A binder to the bacterial nucleoid-associated protein GTN53_24590 faced a mixed chemical problem at this site: many carboxylates and a few lysines shared the surface with nonpolar helical side chains and a glycine-rich loop. Covering such a surface displaces water, which pays off at nonpolar groups but is costly for polar groups left without partners.

The target sequence was: MAKMPNMNQIMKMAQDMSRKMEEQMDAIEVEGNAGGGMVKVTMNGHKNVLGVEISKEVVDPEDIEMLQDLVTAAVNDALAKVDEQMKDSVGLPGGLPGMPDGFPFPGM

The starting antibody Fv was: VH: EVQLVESGGGLVQPGGSLRLSCAASGFTSNRYTMHWVRQAPGKGLEWVASILASTRKTSYADSVKGRFTISADTSKNTAYLQMNSLRAEDTAVYYCARLELPVRGNIHDRFYWGQGTLVTVSS VL: DIQMTQSPSSLSASVGDRVTITCRASQSSSLDVAWYQQKPGKAPKLLIYSTTILESGVPSRFSGSRSGTDFTLTISSLQPEDFATYYCQQSSELPLTFGQGTKVEIK

A model of the two together, with the target as the first chain:
Amino acid sequence: MAKMPNMNQIMKMAQDMSRKMEEQMDAIEVEGNAGGGMVKVTMNGHKNVLGVEISKEVVDPEDIEMLQDLVTAAVNDALAKVDEQMKDSVGLPGGLPGMPDGFPFPGM
Amino acid sequence: EVQLVESGGGLVQPGGSLRLSCAASGFTSNRYTMHWVRQAPGKGLEWVASILASTRKTSYADSVKGRFTISADTSKNTAYLQMNSLRAEDTAVYYCARLELPVRGNIHDRFYWGQGTLVTVSS
Amino acid sequence: DIQMTQSPSSLSASVGDRVTITCRASQSSSLDVAWYQQKPGKAPKLLIYSTTILESGVPSRFSGSRSGTDFTLTISSLQPEDFATYYCQQSSELPLTFGQGTKVEIK
């Protein structure tokens, strides 16, 4: 005897997936890096910058552009790493949480 | 075309000194770090020292600290490694490597390597 | 310091084989890793930088990936010119550290 999921069961599955997706995004934390670690940017799965670490070695009042370029590179590196981890955490590019058809991807 | 060329290697007795040079050509940025990395015969790669060219700030591996000094002359596009109190275990091919720092939206660190110079420390 | 533990230390493979080499970082972090190929008497040649980016002029059969603290170099179909020693390198902080090397030999 097989029961087909009713609308309430489908809605519950969708809510559980959405909550799990949000938890995964909250849990993702990456570190963008530039200049061999002289500037580091911490970012979460929502792409919020959580912090910036700057080595004293790159702080030069006579060359502020170097620091600006390093920070820019570190932010962009962090953005790329968030995208990479989101892809790994969800298991599929472009998959949407809360859709039952999006769950069963064998061999991923 | 970018190029790094090491020179100054040779045979030296324990306790002796050598000065290695790394001449860079073809690079257009003044924002870089220079590194010395060595490889003992039949062994892997070991970082030795680094310098940020613009600020002259340096770092050293524990195994060479106090004996080796890295420096850079940006007007000649050349980095140096002064090696004092040499030991048999310092025998290696010494590579220089240049890390180009990101400029205007590039997000990736990129290393360039020379071809190496052999230092042999032997009685 | 971040230590890179590379495995295997050597492997034998035939032309056309898929080859996988792994480096494990001692810390769980978002490291950047480079991969190098070295032939006897030659300097290391850059293959992959920033973990996944293929260096210009390097054949597309080479690829890099990350899973947690494990970094992988893959050669999808080994060619005769690919028999060499391979090293990983983390470049996210000083000291720069390298894997111990993996020698890929003809079977």

Binder residues are marked HC (heavy chain) or LC (light chain) and numbered sequentially along each chain; unmarked residues belong to the target. All structures and outcomes came from computation rather than experiment. Each variant was compared with the template, the best design up to that point.

The first variant changed HC proline 102 to leucine. The proline rested against the target's helical Leu70 and Ala73. With this edit adopted, the binder was predicted to bind far more loosely. No reliable pose emerged, so contacts could not explain the loss, though proline's compact ring may have shaped the CDR-H3 loop.

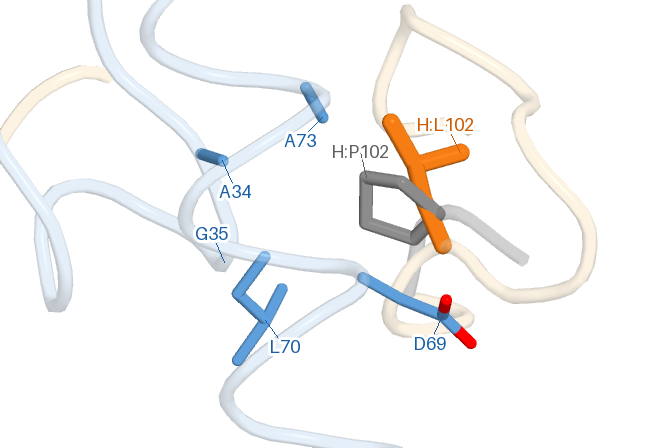
HC proline 102 (gray) to leucine (orange), with target Leu70 and Ala73 among the residues in blue. These views use one predicted model apiece and draw its polar contacts as dashes; only those that persist from model to model count as bonds in the text.

The next variant combined HC arginine 31 to aspartate with LC serine 30 to tryptophan. The arginine formed salt bridges with Asp63, Glu65 and Asp69; the serine touched Val30 and hydrogen-bonded with Glu31 and Lys81. Predicted binding remained comparable, and the template stayed. The aspartate faced like charges, while the tryptophan bonded to the Glu29 backbone and reached Gln85, so a gain may have offset a loss.

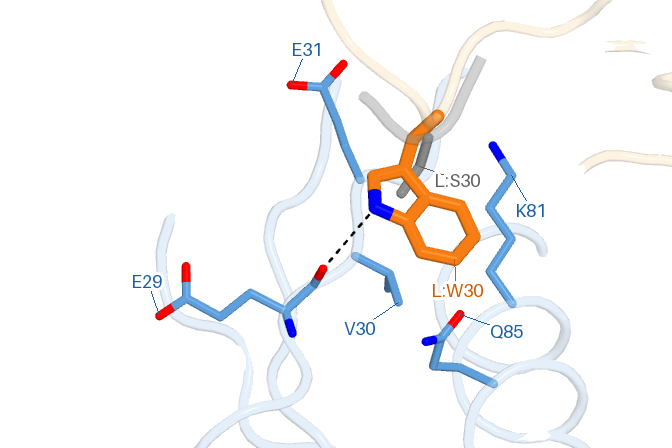
LC serine 30 to tryptophan, beside target Glu29, Glu31, Lys81 and Gln85.

LC serine 30 to arginine was tried alone, replacing the same partner of Glu31 and Lys81. The model estimated that this diminished binding. Arginine paired with Glu29, but both hydrogen bonds disappeared, as did the bridge from LC Arg66 to Glu84. One new charge pair apparently could not repay those losses.

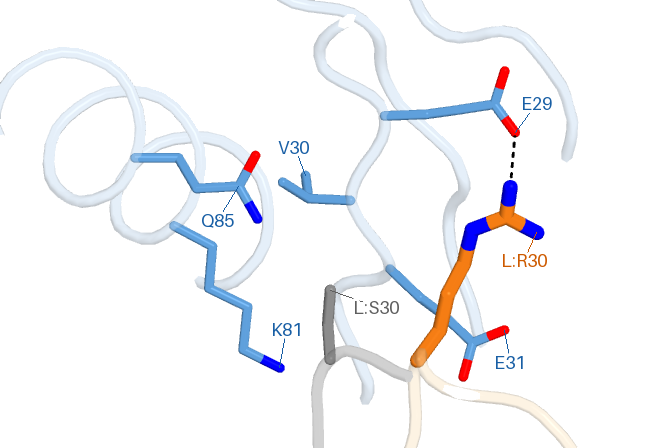
LC serine 30 to arginine, near target Glu29, Glu31 and Lys81.

HC leucine 101 to phenylalanine altered a CDR-H3 residue lying against Gly35 and Met38. With it, the binder was predicted to bind more tightly, and this variant became the template. The ring kept Gly35 and exchanged Met38 for Met66 and Leu70, suggesting that a larger nonpolar group could better reach the helix's hydrophobic face.

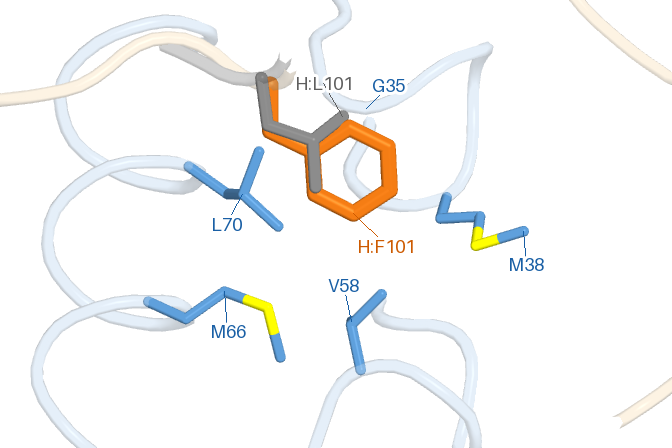
HC leucine 101 to phenylalanine, among target Gly35, Met38, Met66 and Leu70.

LC glutamate 93 to aspartate shortened a side chain paired with Lys40. Computed binding remained comparable, and the edit was not kept. The salt bridge survived, so either length evidently served.

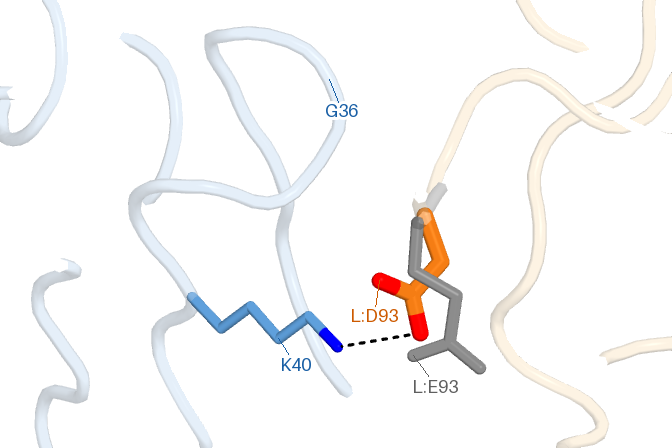
LC glutamate 93 to aspartate, beside target Gly36 and Lys40.

HC phenylalanine 101 to tryptophan came with LC serine 92 to aspartate. The phenylalanine contacted Gly35, Met66 and Leu70, whereas the serine only grazed the region around Asn33. The model estimated that the pair boosted binding, and both entered the template. Tryptophan kept the ring's contacts and added Met38 and Val58; the aspartate lay against Asn33 and made a backbone hydrogen bond to it, despite nearby Glu31. Fuller coverage of the nonpolar patch was a plausible cause, although neither edit was isolated.

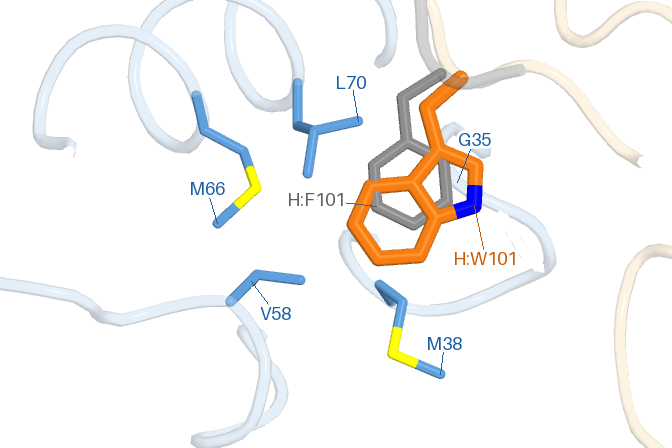
HC phenylalanine 101 to tryptophan, among target Met38, Val58, Met66 and Leu70.

HC leucine 52 to valine trimmed a CDR-H2 residue touching Met38 and Glu57. Once edited, the binder was expected to bind as before, and the template stood. Valine reached only Glu57; perhaps the lost contact mattered little because HC Trp101 also covered Met38.

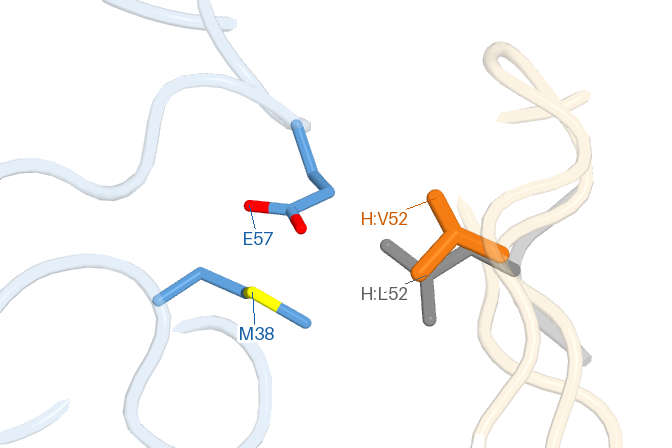
HC leucine 52 to valine, near target Met38 and Glu57.

Another variant joined HC lysine 57 to threonine with HC leucine 99 to isoleucine. The lysine formed a salt bridge with target Glu57, and the leucine skimmed Gly35 and Gly36. Modelled binding deteriorated. Threonine scarcely reached Glu57, and isoleucine held no steady contact. The missing bridge was a likely contributor, though the altered branching at HC 99 could also have disturbed the loop.

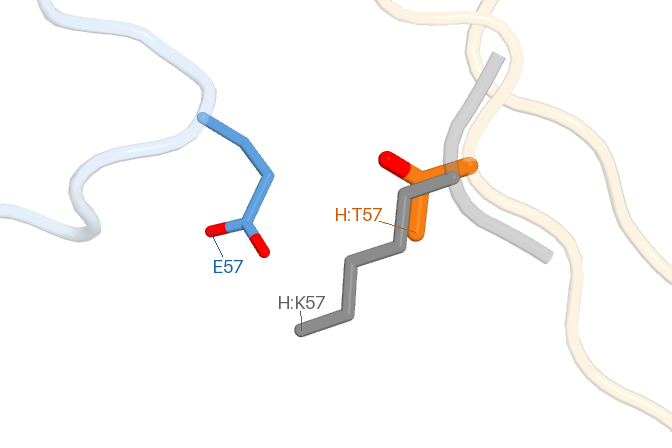
HC lysine 57 to threonine, opposite target Glu57.

LC serine 30 to arginine was then tried on the current template, where the serine still bonded with Glu31 and Lys81. The edit was estimated to diminish binding. As earlier, a bridge to Glu29 came at the expense of those bonds and the LC Arg66 bridge to Glu84, suggesting the same poor exchange.

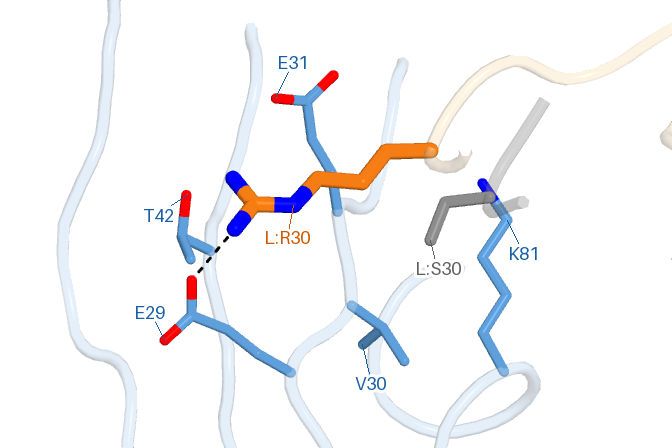
LC serine 30 to arginine, with target Glu29, Val30, Glu31 and Lys81.

LC aspartate 32 to arginine accompanied LC glutamate 93 to glutamine. The aspartate paired with Lys81 but sat near Asp77; the glutamate paired with Lys40. With both adopted, the binder was predicted to bind far more loosely. Arginine bridged to Asp77 and Glu84 but pressed against the positive Lys81, LC Ser30 lost hold of Glu31, and glutamine hardly met Lys40. Reversing the charge may merely have moved the repulsion, while neutralizing LC 93 removed an attraction.

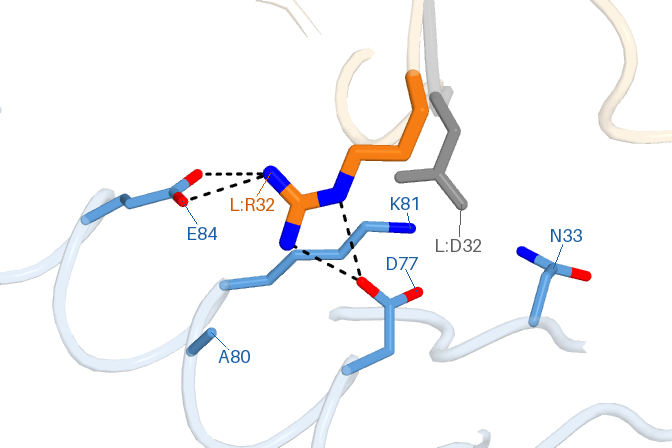
LC aspartate 32 to arginine, facing target Asp77, Lys81 and Glu84.

HC isoleucine 107 to leucine was paired with LC aspartate 32 to asparagine. The isoleucine touched Asn76, and the aspartate still faced Asp77 and Lys81. Predicted binding improved, and this variant became the template. Leucine kept the Asn76 contact, while asparagine hydrogen-bonded to both Asp77 and Lys81, although LC Glu93 lost its bridge. A neutral amide can both donate and accept hydrogen bonds, which probably suited these opposite charges, but the leucine may also have contributed.

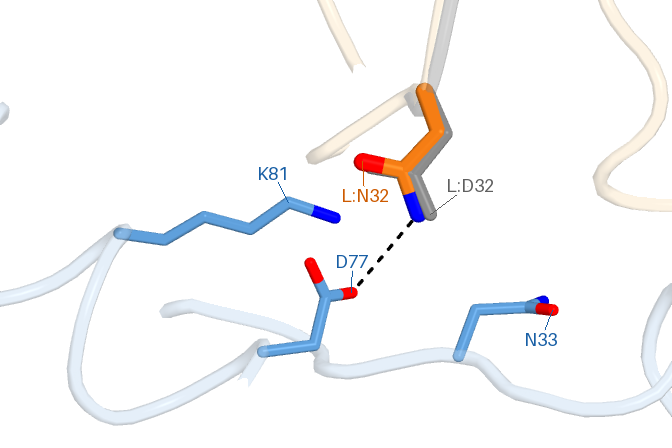
LC aspartate 32 to asparagine, near target Asn33, Asp77 and Lys81.

HC proline 102 to phenylalanine was combined with LC serine 30 to arginine. The proline now lay against Ala34 and Ala73, and the serine retained its bonds with Glu31 and Lys81. The model estimated that the pair greatly diminished binding. No dependable structure was available to explain this, but replacing the proline and introducing this arginine had each been unfavorable before.

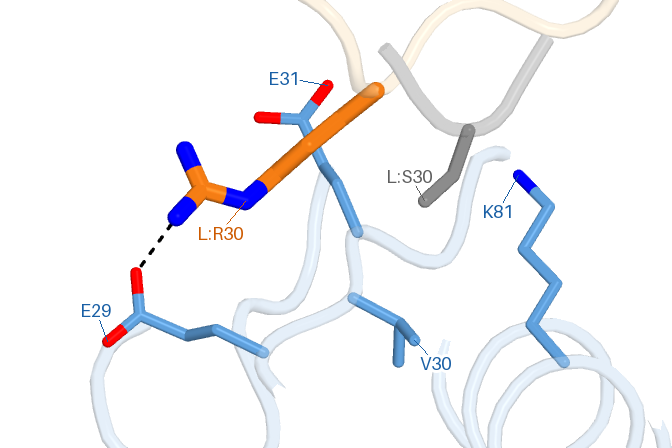
LC serine 30 to arginine, alongside target Glu29, Val30, Glu31 and Lys81.

Next came HC arginine 31 to proline with HC valine 103 to leucine. The arginine bridged to Asp63 and Asp69 and touched Met66; the valine only brushed Asp69. So edited, the binder was expected to bind far more loosely. Proline kept only Met66, and leucine gained nothing. Uncompensated loss of the salt bridges was one likely cause, and proline's backbone constraint possibly another.

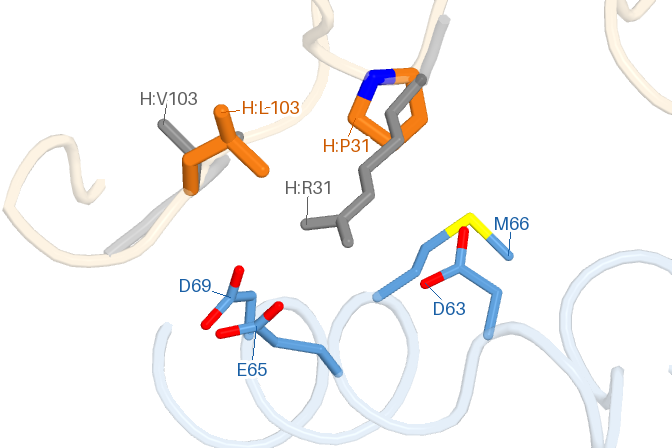
HC arginine 31 to proline and valine 103 to leucine, near target Asp63, Met66 and Asp69.

HC leucine 52 to phenylalanine was made with HC leucine 99 to lysine. The former leucine contacted Met38 and Glu57, and the latter lay at the edge of the glycine loop. Computed binding deteriorated sharply. Phenylalanine retained only Met38, lysine found no acidic partner on the target, and HC Asp109 lost its packing against Gly35. Either added bulk or an unpaired charge could have been responsible.

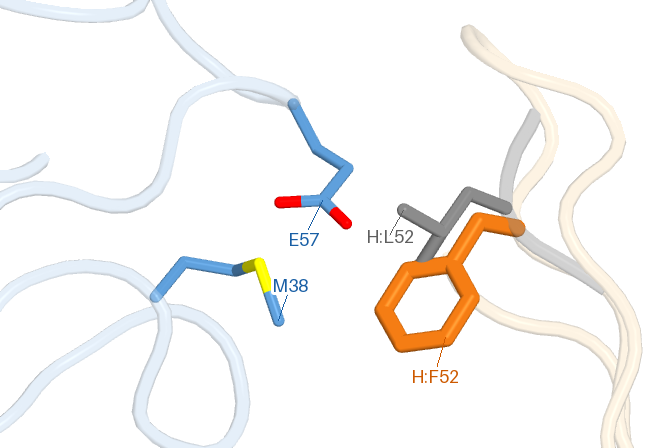
HC leucine 52 to phenylalanine, beside target Met38 and Glu57.

HC arginine 31 to leucine and HC valine 103 to tyrosine revisited the bridges to Asp63 and Asp69 and the valine's glancing contact. The model estimated that these edits greatly diminished binding. Leucine touched only Met66, tyrosine scarcely met Asp69, and HC Arg104 lost its backbone hydrogen bond to Asp69. Extra hydrophobic surface seemed a poor substitute for polar contacts on this acidic stretch.

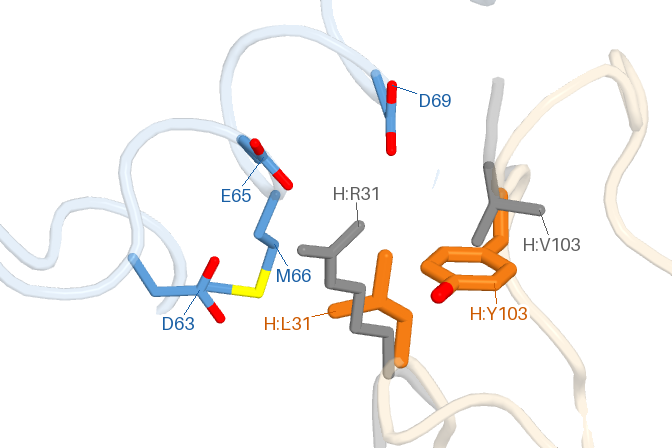
HC arginine 31 to leucine and valine 103 to tyrosine, near target Asp63, Met66 and Asp69.

HC serine 54 to lysine was coupled with LC aspartate 92 to serine. The serine bonded to the Glu57 backbone, while the aspartate contacted Asn33 near Glu31. With both adopted, the binder was predicted to bind as before, and the template was retained. Lysine bridged to Asp60 and Asp63, and the restored serine kept the backbone bond to Asn33. The new bridges may only have balanced the contacts surrendered.

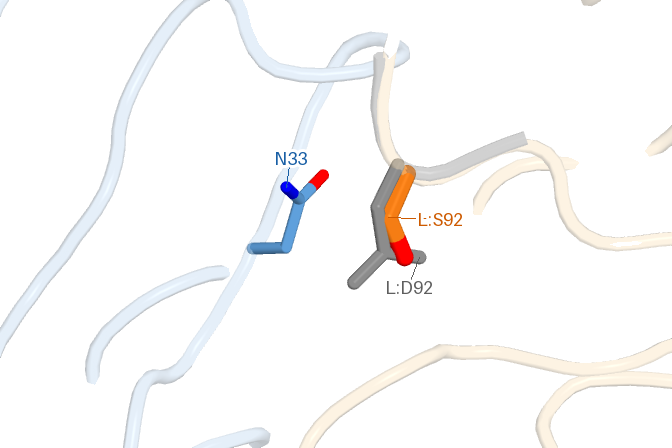
LC aspartate 92 to serine, beside target Asn33.

The best design therefore carried HC leucine 101 to tryptophan, HC isoleucine 107 to leucine, LC aspartate 32 to asparagine and LC serine 92 to aspartate. Its interface was modelled with confidence, and its predicted binding far exceeded that of the start.

Its sequence was: VH: EVQLVESGGGLVQPGGSLRLSCAASGFTSNRYTMHWVRQAPGKGLEWVASILASTRKTSYADSVKGRFTISADTSKNTAYLQMNSLRAEDTAVYYCARLEWPVRGNLHDRFYWGQGTLVTVSS VL: DIQMTQSPSSLSASVGDRVTITCRASQSSSLNVAWYQQKPGKAPKLLIYSTTILESGVPSRFSGSRSGTDFTLTISSLQPEDFATYYCQQSDELPLTFGQGTKVEIK

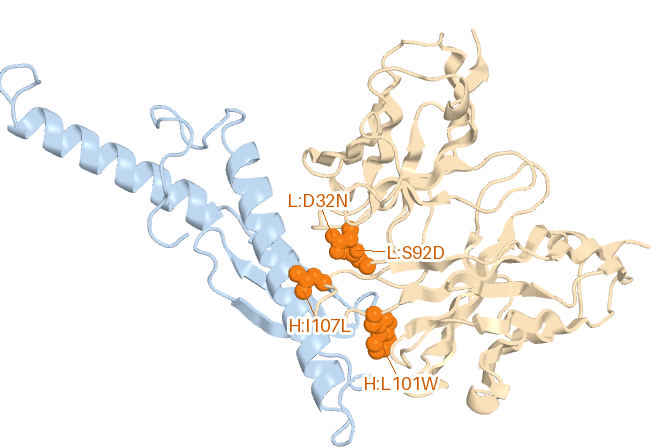
The whole final complex, with the target pale blue, the binder pale orange and side chains differing from the start as orange spheres.

Overall, the predictions favored a large aromatic residue at HC 101, spanning Gly35, Met38, Val58, Met66 and Leu70; this was the only position where a lone edit brought a gain. Around it, the preferred design had proline at HC 102, an aliphatic residue at HC 107 against Asn76, and the unvaried HC Asp109 bonded to the glycine loop's backbone. Positive side chains at HC 31, 57 and 104 met the target's acids. On the light chain, the predictions favored serine at LC 30 and, on evidence from paired edits, a neutral amide at LC 32 between Asp77 and Lys81, while LC 92 and 93 appeared more tolerant.

The predictions disfavored replacing HC Pro102 or placing arginine at LC 30. Less certainly, because the edits came in pairs, they disfavored nonpolar residues at HC 31 with larger ones at HC 103, threonine at HC 57, arginine at LC 32, and bulk at HC 52 with charge at HC 99. New salt bridges alone did not ensure better predicted binding; the favored variants covered the nonpolar patch and matched polar groups to their surrounding charges.